# A nanobody against a Rhodocyclales SH3 domain-containing protein

The starting design is a 112-residue nanobody that meets its target, an SH3 domain-containing protein from Rhodocyclales, with all three CDR loops and part of its framework. Every structure and every effect on binding described here comes from computation, not experiment.

Target sequence: MRRLSFAIALLCSMTSASALEFVSLANNAIVLDANSRLAKPQFILLKGTPVEQLVVLESWVKLREASGGIGWVERSAISATRSVIVTAPTADVRQAATPDAPVVFSVTRDLLLEPVDKPVGPWIKVRHRDGRSGFIEVRAVWGL

Starting nanobody: EVQLVESGGGLVQAGGSLRLSCVASGINLASNLVAWYRQPPGNERDWVATIWLGVTYYADSVKGRFTVSRDNAKNTLYLQMNSLEPEDTATYYCWDNKYDIWGQGTLVTVSS

This is the structural model for those sequences.
């Protein structure tokens, strides 16, 4: 009882330090050039955009986005929800994980998709916000 | 500068073996989704194998003959190719998903 309670408390403290490499934006956010509200705006990222966390501080996160842009947002702008962004000019989402499968729908650069499962070879299953799902080539998306 | 460099290609007889290497500089491959692709002469670039977080996947045409692996200490991706067939003749490329970067490729020619 006492040893388990002590271990649980220590494990909780240690687990709170873990950070996900890829996360998404909880809201539209202005990306700043420093971790200060007075810092210079650089660019805007839309809600749901996948980002790589480079530095995680108590109130700030330094991030990288798909085109290589880097900057700071407040930590409250980050969601643990996973997302991928289409980087190819166009790509097909197919009924099965094969190039011969019928196209369910087509997507263009900057469309956001929910990754449903782990990649299977060159394919990943994704879901569109309208509820449709299918398989897109991994090389067409970023955020994994 | 971020760079991927393939090596180990060459001419080999059918039934032979080759080991390809892809050395990364400027980036760390360890946690990234990385893959081998190949482009046969006059054809499009086809997927061969993927490694991500210790899990590997193979195209049906190479399953059981090819093995992808990664040495994190050397920041190097490998492709062991056994039981080579003339249809394996192609330029082989490594690719990193996170940086969307390709190497320049290494040519493999399998003669009958």
């Amino acid at each position: 009882m006492r040893r388990l309670s002590f271990a649980i408390a220590l494990l909780c403290s240690m687990t709170s330090a873990s950070a996900l490499e890829f996360v998404s934006l909880a809201n539209n956010a202005i990306v700043l050039d420093a971790n200060s509200r007075l810092a210079k705006p650089q660019f805007i990222l839309l809600k749901g955009t996948p980002v790589e966390q480079l530095v995680v501080l108590e109130s700030w996160v330094k991030l990288r986005e798909a085109s290589g842009g880097i900057g700071w947002v407040e930590r409250s702008a980050i969601s643990a929800t996973r997302s991928v962004i289409v980087t190819a000019p166009t790509a097909d989402v197919r009924q099965a994980a094969t190039p011969d499968a019928p196209v369910v729908f087509s997507v263009t650069r900057d469309l956001l998709l929910e990754p449903v499962d782990k990649p299977v070879g060159p394919w990943i299953k994704v879901r569109h916000r309208d509820g449709r799902s299918g398989f897109i080539e991994v090389r067409a998306v970023w955020g994994l | 500068e971020v760079q991927l460099v393939e090596s180990g290609g060459g001419l080999v007889q059918a039934g032979g073996s080759l080991r390809l290497s892809c050395v990364a500089s400027g980036i760390n491959l360890a946690s990234n989704l990385v893959a081998w692709y190949r482009q046969p002469p006059g054809n499009e670039r086809d997927w061969v194998a993927t490694i991500w977080l210790g899990v590997t996947y193979y195209a049906d045409s190479v399953k059981g003959r090819f093995t992808v692996s990664r040495d994190n200490a050397k920041n190097t991706l490998y492709l062991q190719m056994n039981s080579l067939e003339p249809e394996d003749t192609a330029t082989y490329y490594c690719w990193d998903n996170k940086y969307d970067i390709w190497g320049q490729g290494t040519l493999v020619t399998v003669s009958s």

Numbering runs sequentially along each chain, not by an antibody scheme. Binder Leu33, Trp47, Trp52 and Tyr57 lie along the target's Pro119–Pro122 loop, while binder Tyr37 and Trp95 meet the helical turn at Val138 and Arg139. In CDR3, Asn97 hydrogen-bonds to target backbone, Lys98 pairs with target Glu21 and Glu52, and Tyr99 rests on target Arg64.

## The loop around target Pro119 and its neighbors

The first trial is Y57F. Binder Tyr57 lies against target Val120 and Gly121 and hydrogen-bonds to the backbone of Pro119. Relative to the start, the mutation is predicted to favor complex formation, and the variant becomes the current lead. Phe57 keeps the packing without the hydrogen bond, so the hydroxyl seems dispensable here, though the contacts do not explain the gain.

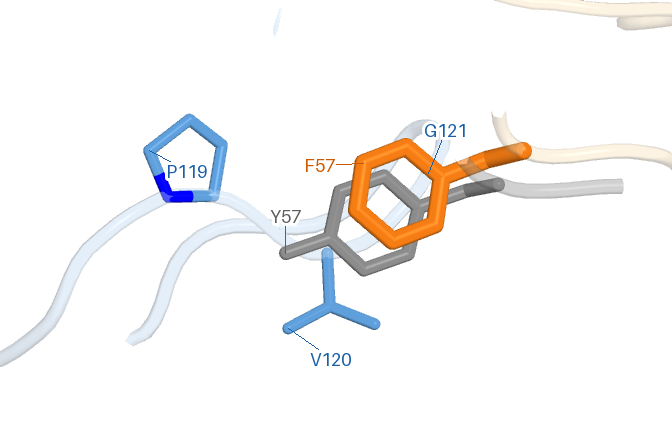
Y57F beside target Pro119, Val120 and Gly121, with the old side chain gray, the new one orange and target residues blue. Each close-up shows one of several predicted models, with close polar atoms joined by dashes; the description keeps to bonds found in a majority of the models.

Next comes F57V/N97Q, replacing that ring and the asparagine bonded to the backbone of target Val141. Once both are introduced, the nanobody is expected to bind far more weakly. It cannot be placed reliably on the target, and neither mutation can be blamed alone.

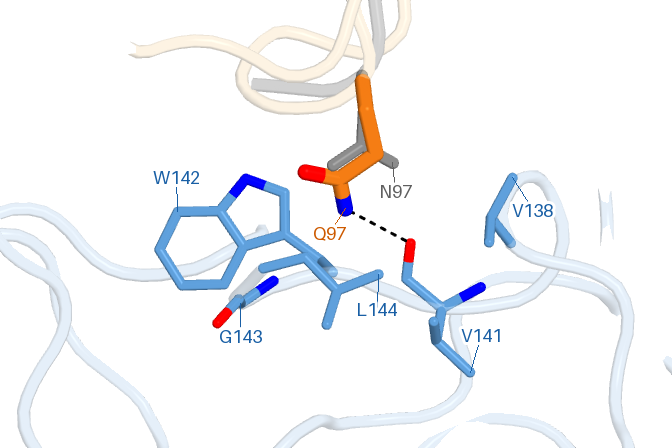
N97Q near target Val138, Val141 and Leu144.

In L33F/W52Y, both original residues touch target Pro119, and Leu33 also meets Val138. Predicted binding improves greatly, and this pair joins Phe57 in the current lead. Phe33 additionally reaches target Leu144, while Tyr52 stays on Pro119 and hydrogen-bonds to the Leu144 backbone. Together they plausibly cover this nonpolar patch more fully.

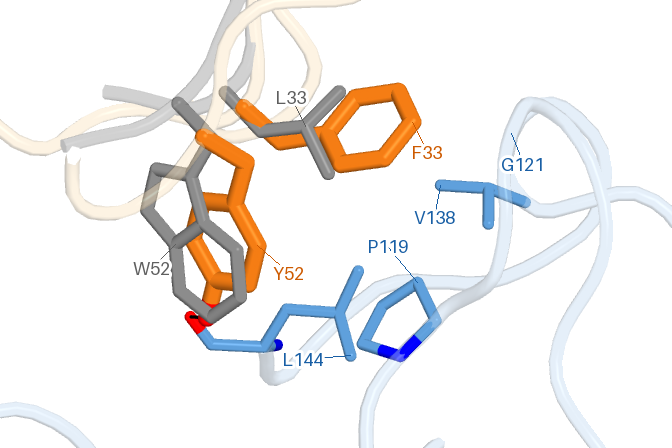
L33F/W52Y with target Pro119, Val138 and Leu144.

## Around target Glu21 and Arg64

Consider N32D/Y99I. Binder Asn32 only grazes target Glu21, and Tyr99 lies against Arg64. Computed affinity falls far below that of the current lead, and no dependable binding geometry emerges. An acid near Glu21 and the loss of a flat ring against arginine are both possible causes.

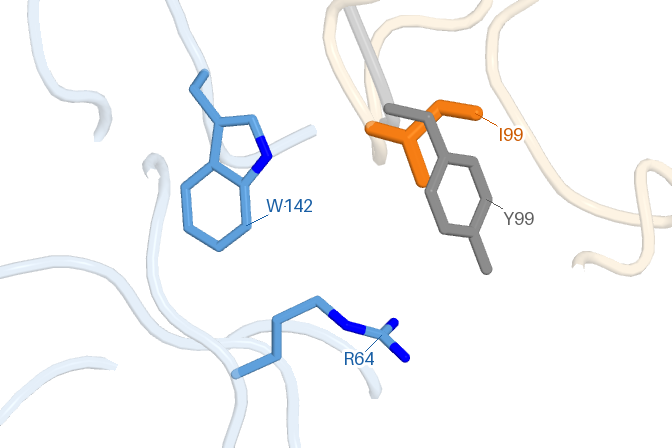
Y99I with target Arg64 and Trp142.

S31D/K98P replaces a serine that brushes target Glu21 and a lysine that forms salt bridges with Glu21 and Glu52, contacts Phe22 and bonds through its backbone to Trp142. According to the prediction, this variant binds much worse than the current lead. Its placement is uncertain. Proline has neither a positive charge nor a backbone NH, and aspartate may repel Glu21, but the trial cannot separate these effects.

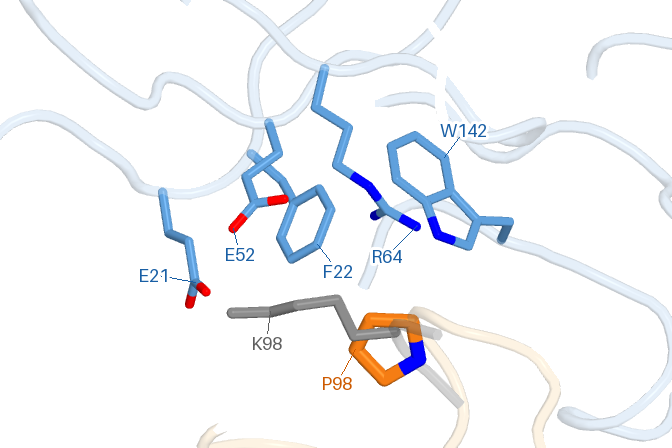
K98P, overlaid on the earlier design's pose, with target Glu21, Phe22, Glu52 and Trp142.

## Target Gly121 and the backbone near Val141

T50S/F57Y trims a threonine that skims target Gly121 and restores the hydroxyl to the ring lying on Val120 and Gly121. The pair is predicted to favor complex formation and enters the current lead. Both positions keep their contacts, and Tyr57 does not recover its original hydrogen bond, but binder Leu53 now meets target Lys118. CDR2 may have settled differently, through either mutation or both.

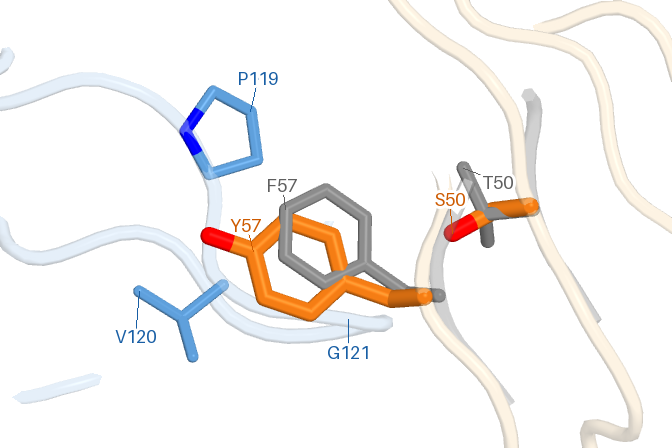
T50S/F57Y beside target Pro119, Val120 and Gly121.

Y57R/N97Q changes the same ring, along with an asparagine that touches target Val138 and hydrogen-bonds to the backbones of Val138 and Val141. With these mutations, the nanobody becomes a much weaker binder in the model. Arg57 retains only Gly121. Gln97 keeps the Val141 bond but trades Val138 for Leu144, and binder Leu53 leaves Lys118. Glutamine may be too long to make both backbone bonds, although arginine could share the blame.

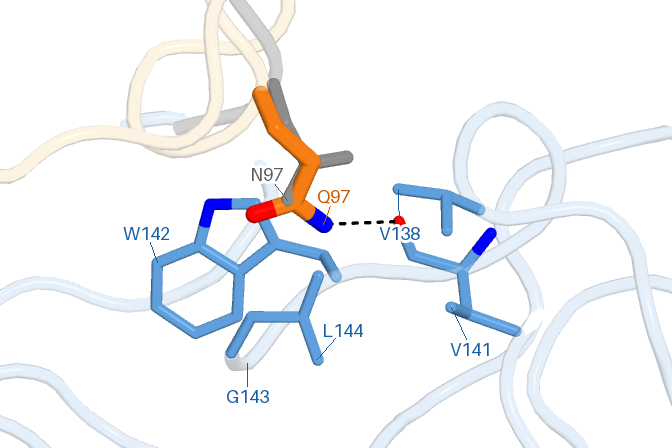
N97Q among target Val138, Val141 and Leu144.

## The patch of target Pro119, Val138 and Leu144

F33M acts alone on the binder ring that spans these three residues. Predicted binding suffers. Met33 touches all three, and binder Arg45 even gains a backbone hydrogen bond with target Arg139. A flexible chain probably fills the space less well than a rigid ring, despite having the same neighbors.

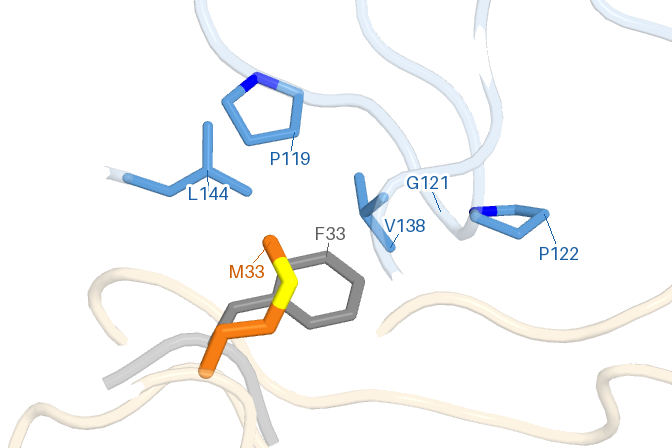
F33M with target Pro119, Val138 and Leu144.

Now take F33E/Y57N, which replaces that ring and the one on target Val120 and Gly121. Expected affinity drops sharply, and the model finds no convincing arrangement of the complex. Burying a carboxylate among nonpolar residues is likely costly, though its effect is not isolated.

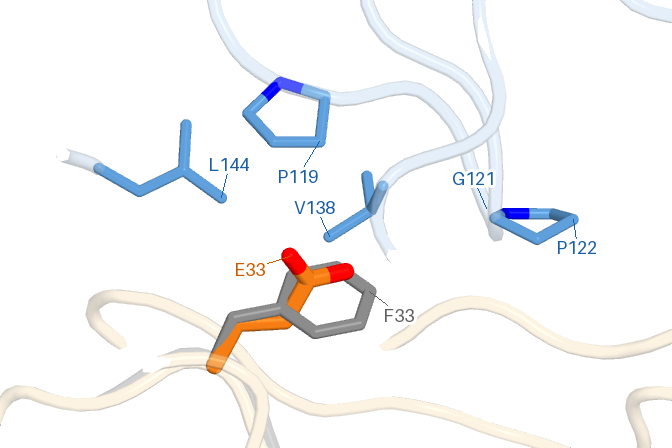
F33E, overlaid on the earlier design's pose, with target Pro119, Val138 and Leu144.

F33L swaps the same three-way contact for the starting residue. The variant is predicted to bind worse than the current lead. Leu33 holds target Pro119 and Val138 but falls short of Leu144, and the Arg45 bond to target Arg139 appears again without compensating. This suggests that Phe33 contributed to the earlier gain from L33F/W52Y.

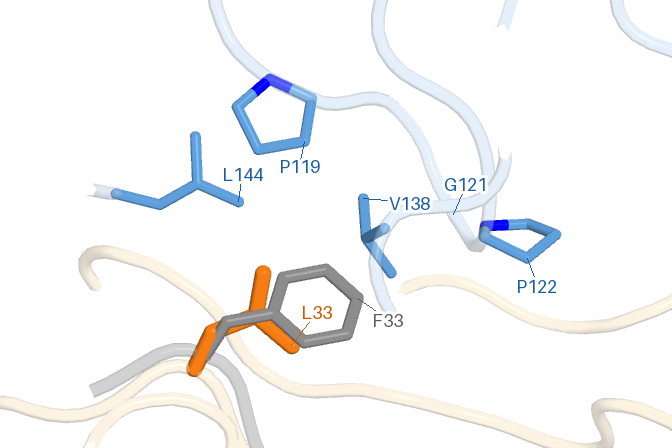
F33L with target Pro119, Val138 and Leu144.

## Across the interface, from target Arg64 to Lys118

Y99L replaces the binder ring resting on target Arg64. In the model, it strongly disfavors complex formation. Leu99 still touches Arg64, while binder Leu53 loses Lys118. An aromatic face can interact with arginine's flat, charged end in a way leucine cannot, which may account for the loss.

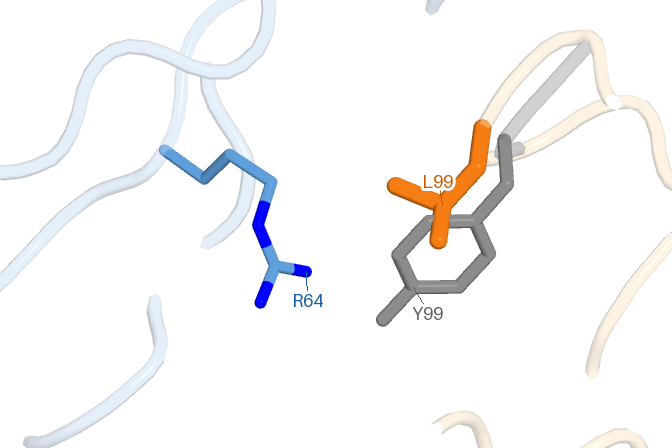
Y99L beside target Arg64.

F33L/Y99W alters both the ring on the Pro119 patch and the ring on Arg64. Once they are changed, the nanobody is predicted to bind far less tightly. Leu33 again misses target Leu144, and Trp99 stays on Arg64. The drop exceeds that of F33L alone, suggesting that position 99 needs tyrosine's shape or hydroxyl as well as an aromatic face.

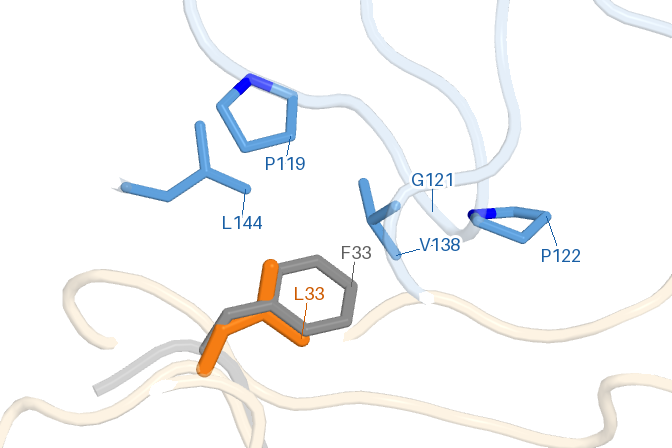
F33L with target Pro119, Val138 and Leu144.

In L53E/Y57N, the outgoing leucine touches target Lys118 and the tyrosine covers Val120 and Gly121. Predicted binding is essentially unaffected, and the current lead stands. Glu53 adds a salt bridge to Lys118, whereas Asn57 keeps only Gly121. A gain may offset a loss, or both changes may matter little.

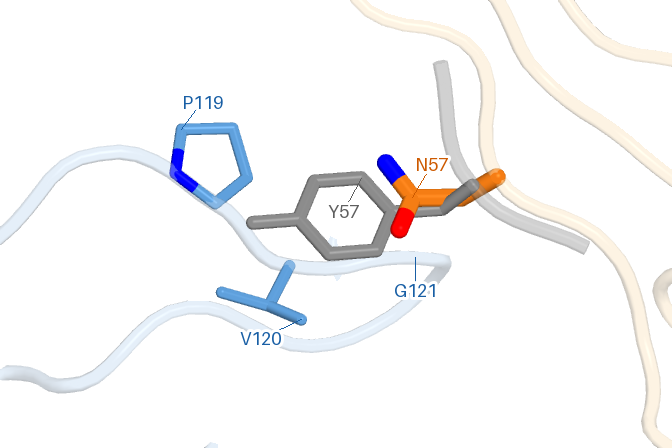
Y57N beside target Pro119, Val120 and Gly121.

Consider N97D, at the asparagine bonded to the backbones of target Val138 and Val141. Computed affinity is greatly lowered, and the binding geometry becomes uncertain. Aspartate has nearly the same shape but lacks the amide NH2, so it probably presents a negative charge where backbone carbonyls need a donor.

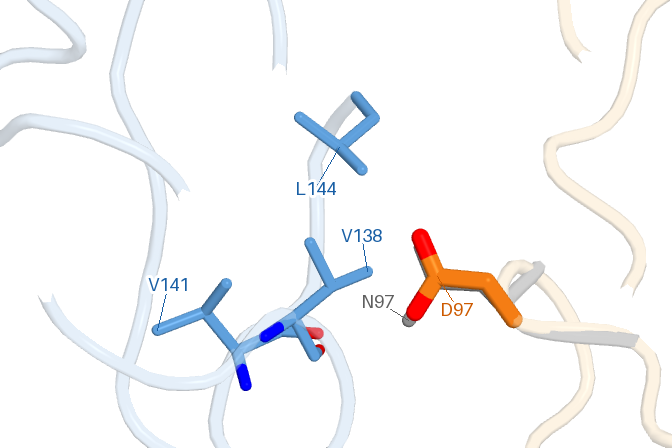
N97D, overlaid on the earlier design's pose, with target Val138, Val141 and Leu144.

Y52F removes the hydroxyl from a ring that contacts target Pro119 and Leu144 and hydrogen-bonds to the Leu144 backbone. According to the prediction, the variant binds about as well as the current lead, which is retained. Phe52 loses the bond but keeps both packing contacts, so the ring seems to do most of the work.

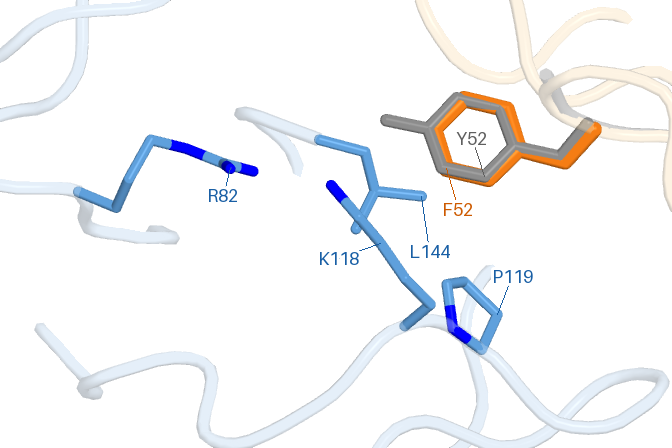
Y52F with target Lys118, Pro119 and Leu144.

F33L/Y57F changes the ring spanning target Pro119, Val138 and Leu144 and the ring on Val120 and Gly121. The pair is predicted to disfavor complex formation strongly. Leu33 gives up Leu144, while Phe57 keeps its neighbors. The loss is larger than with F33L alone, which the contacts do not explain. Since Y57F helped the starting design, its effect appears to depend on the surrounding sequence.

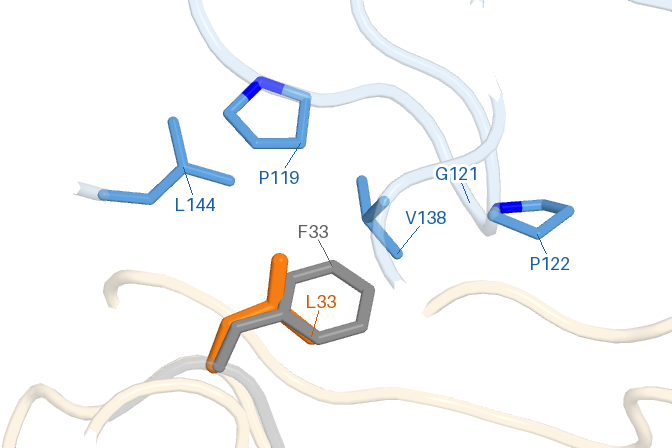
F33L with target Pro119, Val138 and Leu144.

## What this target wants from a binder

The best design overall carries L33F/T50S/W52Y, with position 57 back to tyrosine. Its interface is modelled with confidence, and it is predicted to bind far better than the start.

Final nanobody: EVQLVESGGGLVQAGGSLRLSCVASGINLASNFVAWYRQPPGNERDWVASIYLGVTYYADSVKGRFTVSRDNAKNTLYLQMNSLEPEDTATYYCWDNKYDIWGQGTLVTVSS

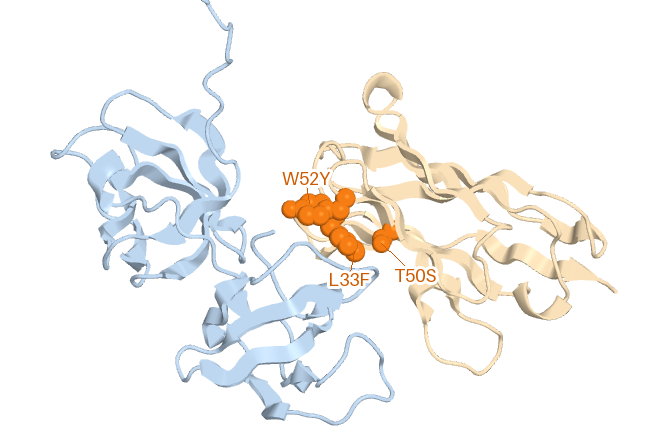
The final complex, with the target pale blue, the binder pale orange and side chains that differ from the start as orange spheres.

The predictions favor aromatic rings over target Pro119, Val138 and Leu144: phenylalanine at binder position 33, ahead of leucine or methionine, and tyrosine or phenylalanine at 52. Tyr57, alongside Ser50, suits the Val120–Gly121 stretch, although Glu53 with Asn57 does about as well.

In CDR3, they favor Asn97 as a short hydrogen-bond donor to target backbone and Tyr99 against target Arg64. Lys98 is well matched to target Glu21 and Glu52, though it is never changed alone. Binder Tyr37, Trp47, Trp95 and Trp102 complete the modelled interface but remain untested.

The clearest substitutions to avoid are aspartate at 97 and leucine at 99. Variants with glutamine at 97, proline at 98, isoleucine or tryptophan at 99, or acids at 31–33 also fare poorly in the predictions, but always in company with another mutation.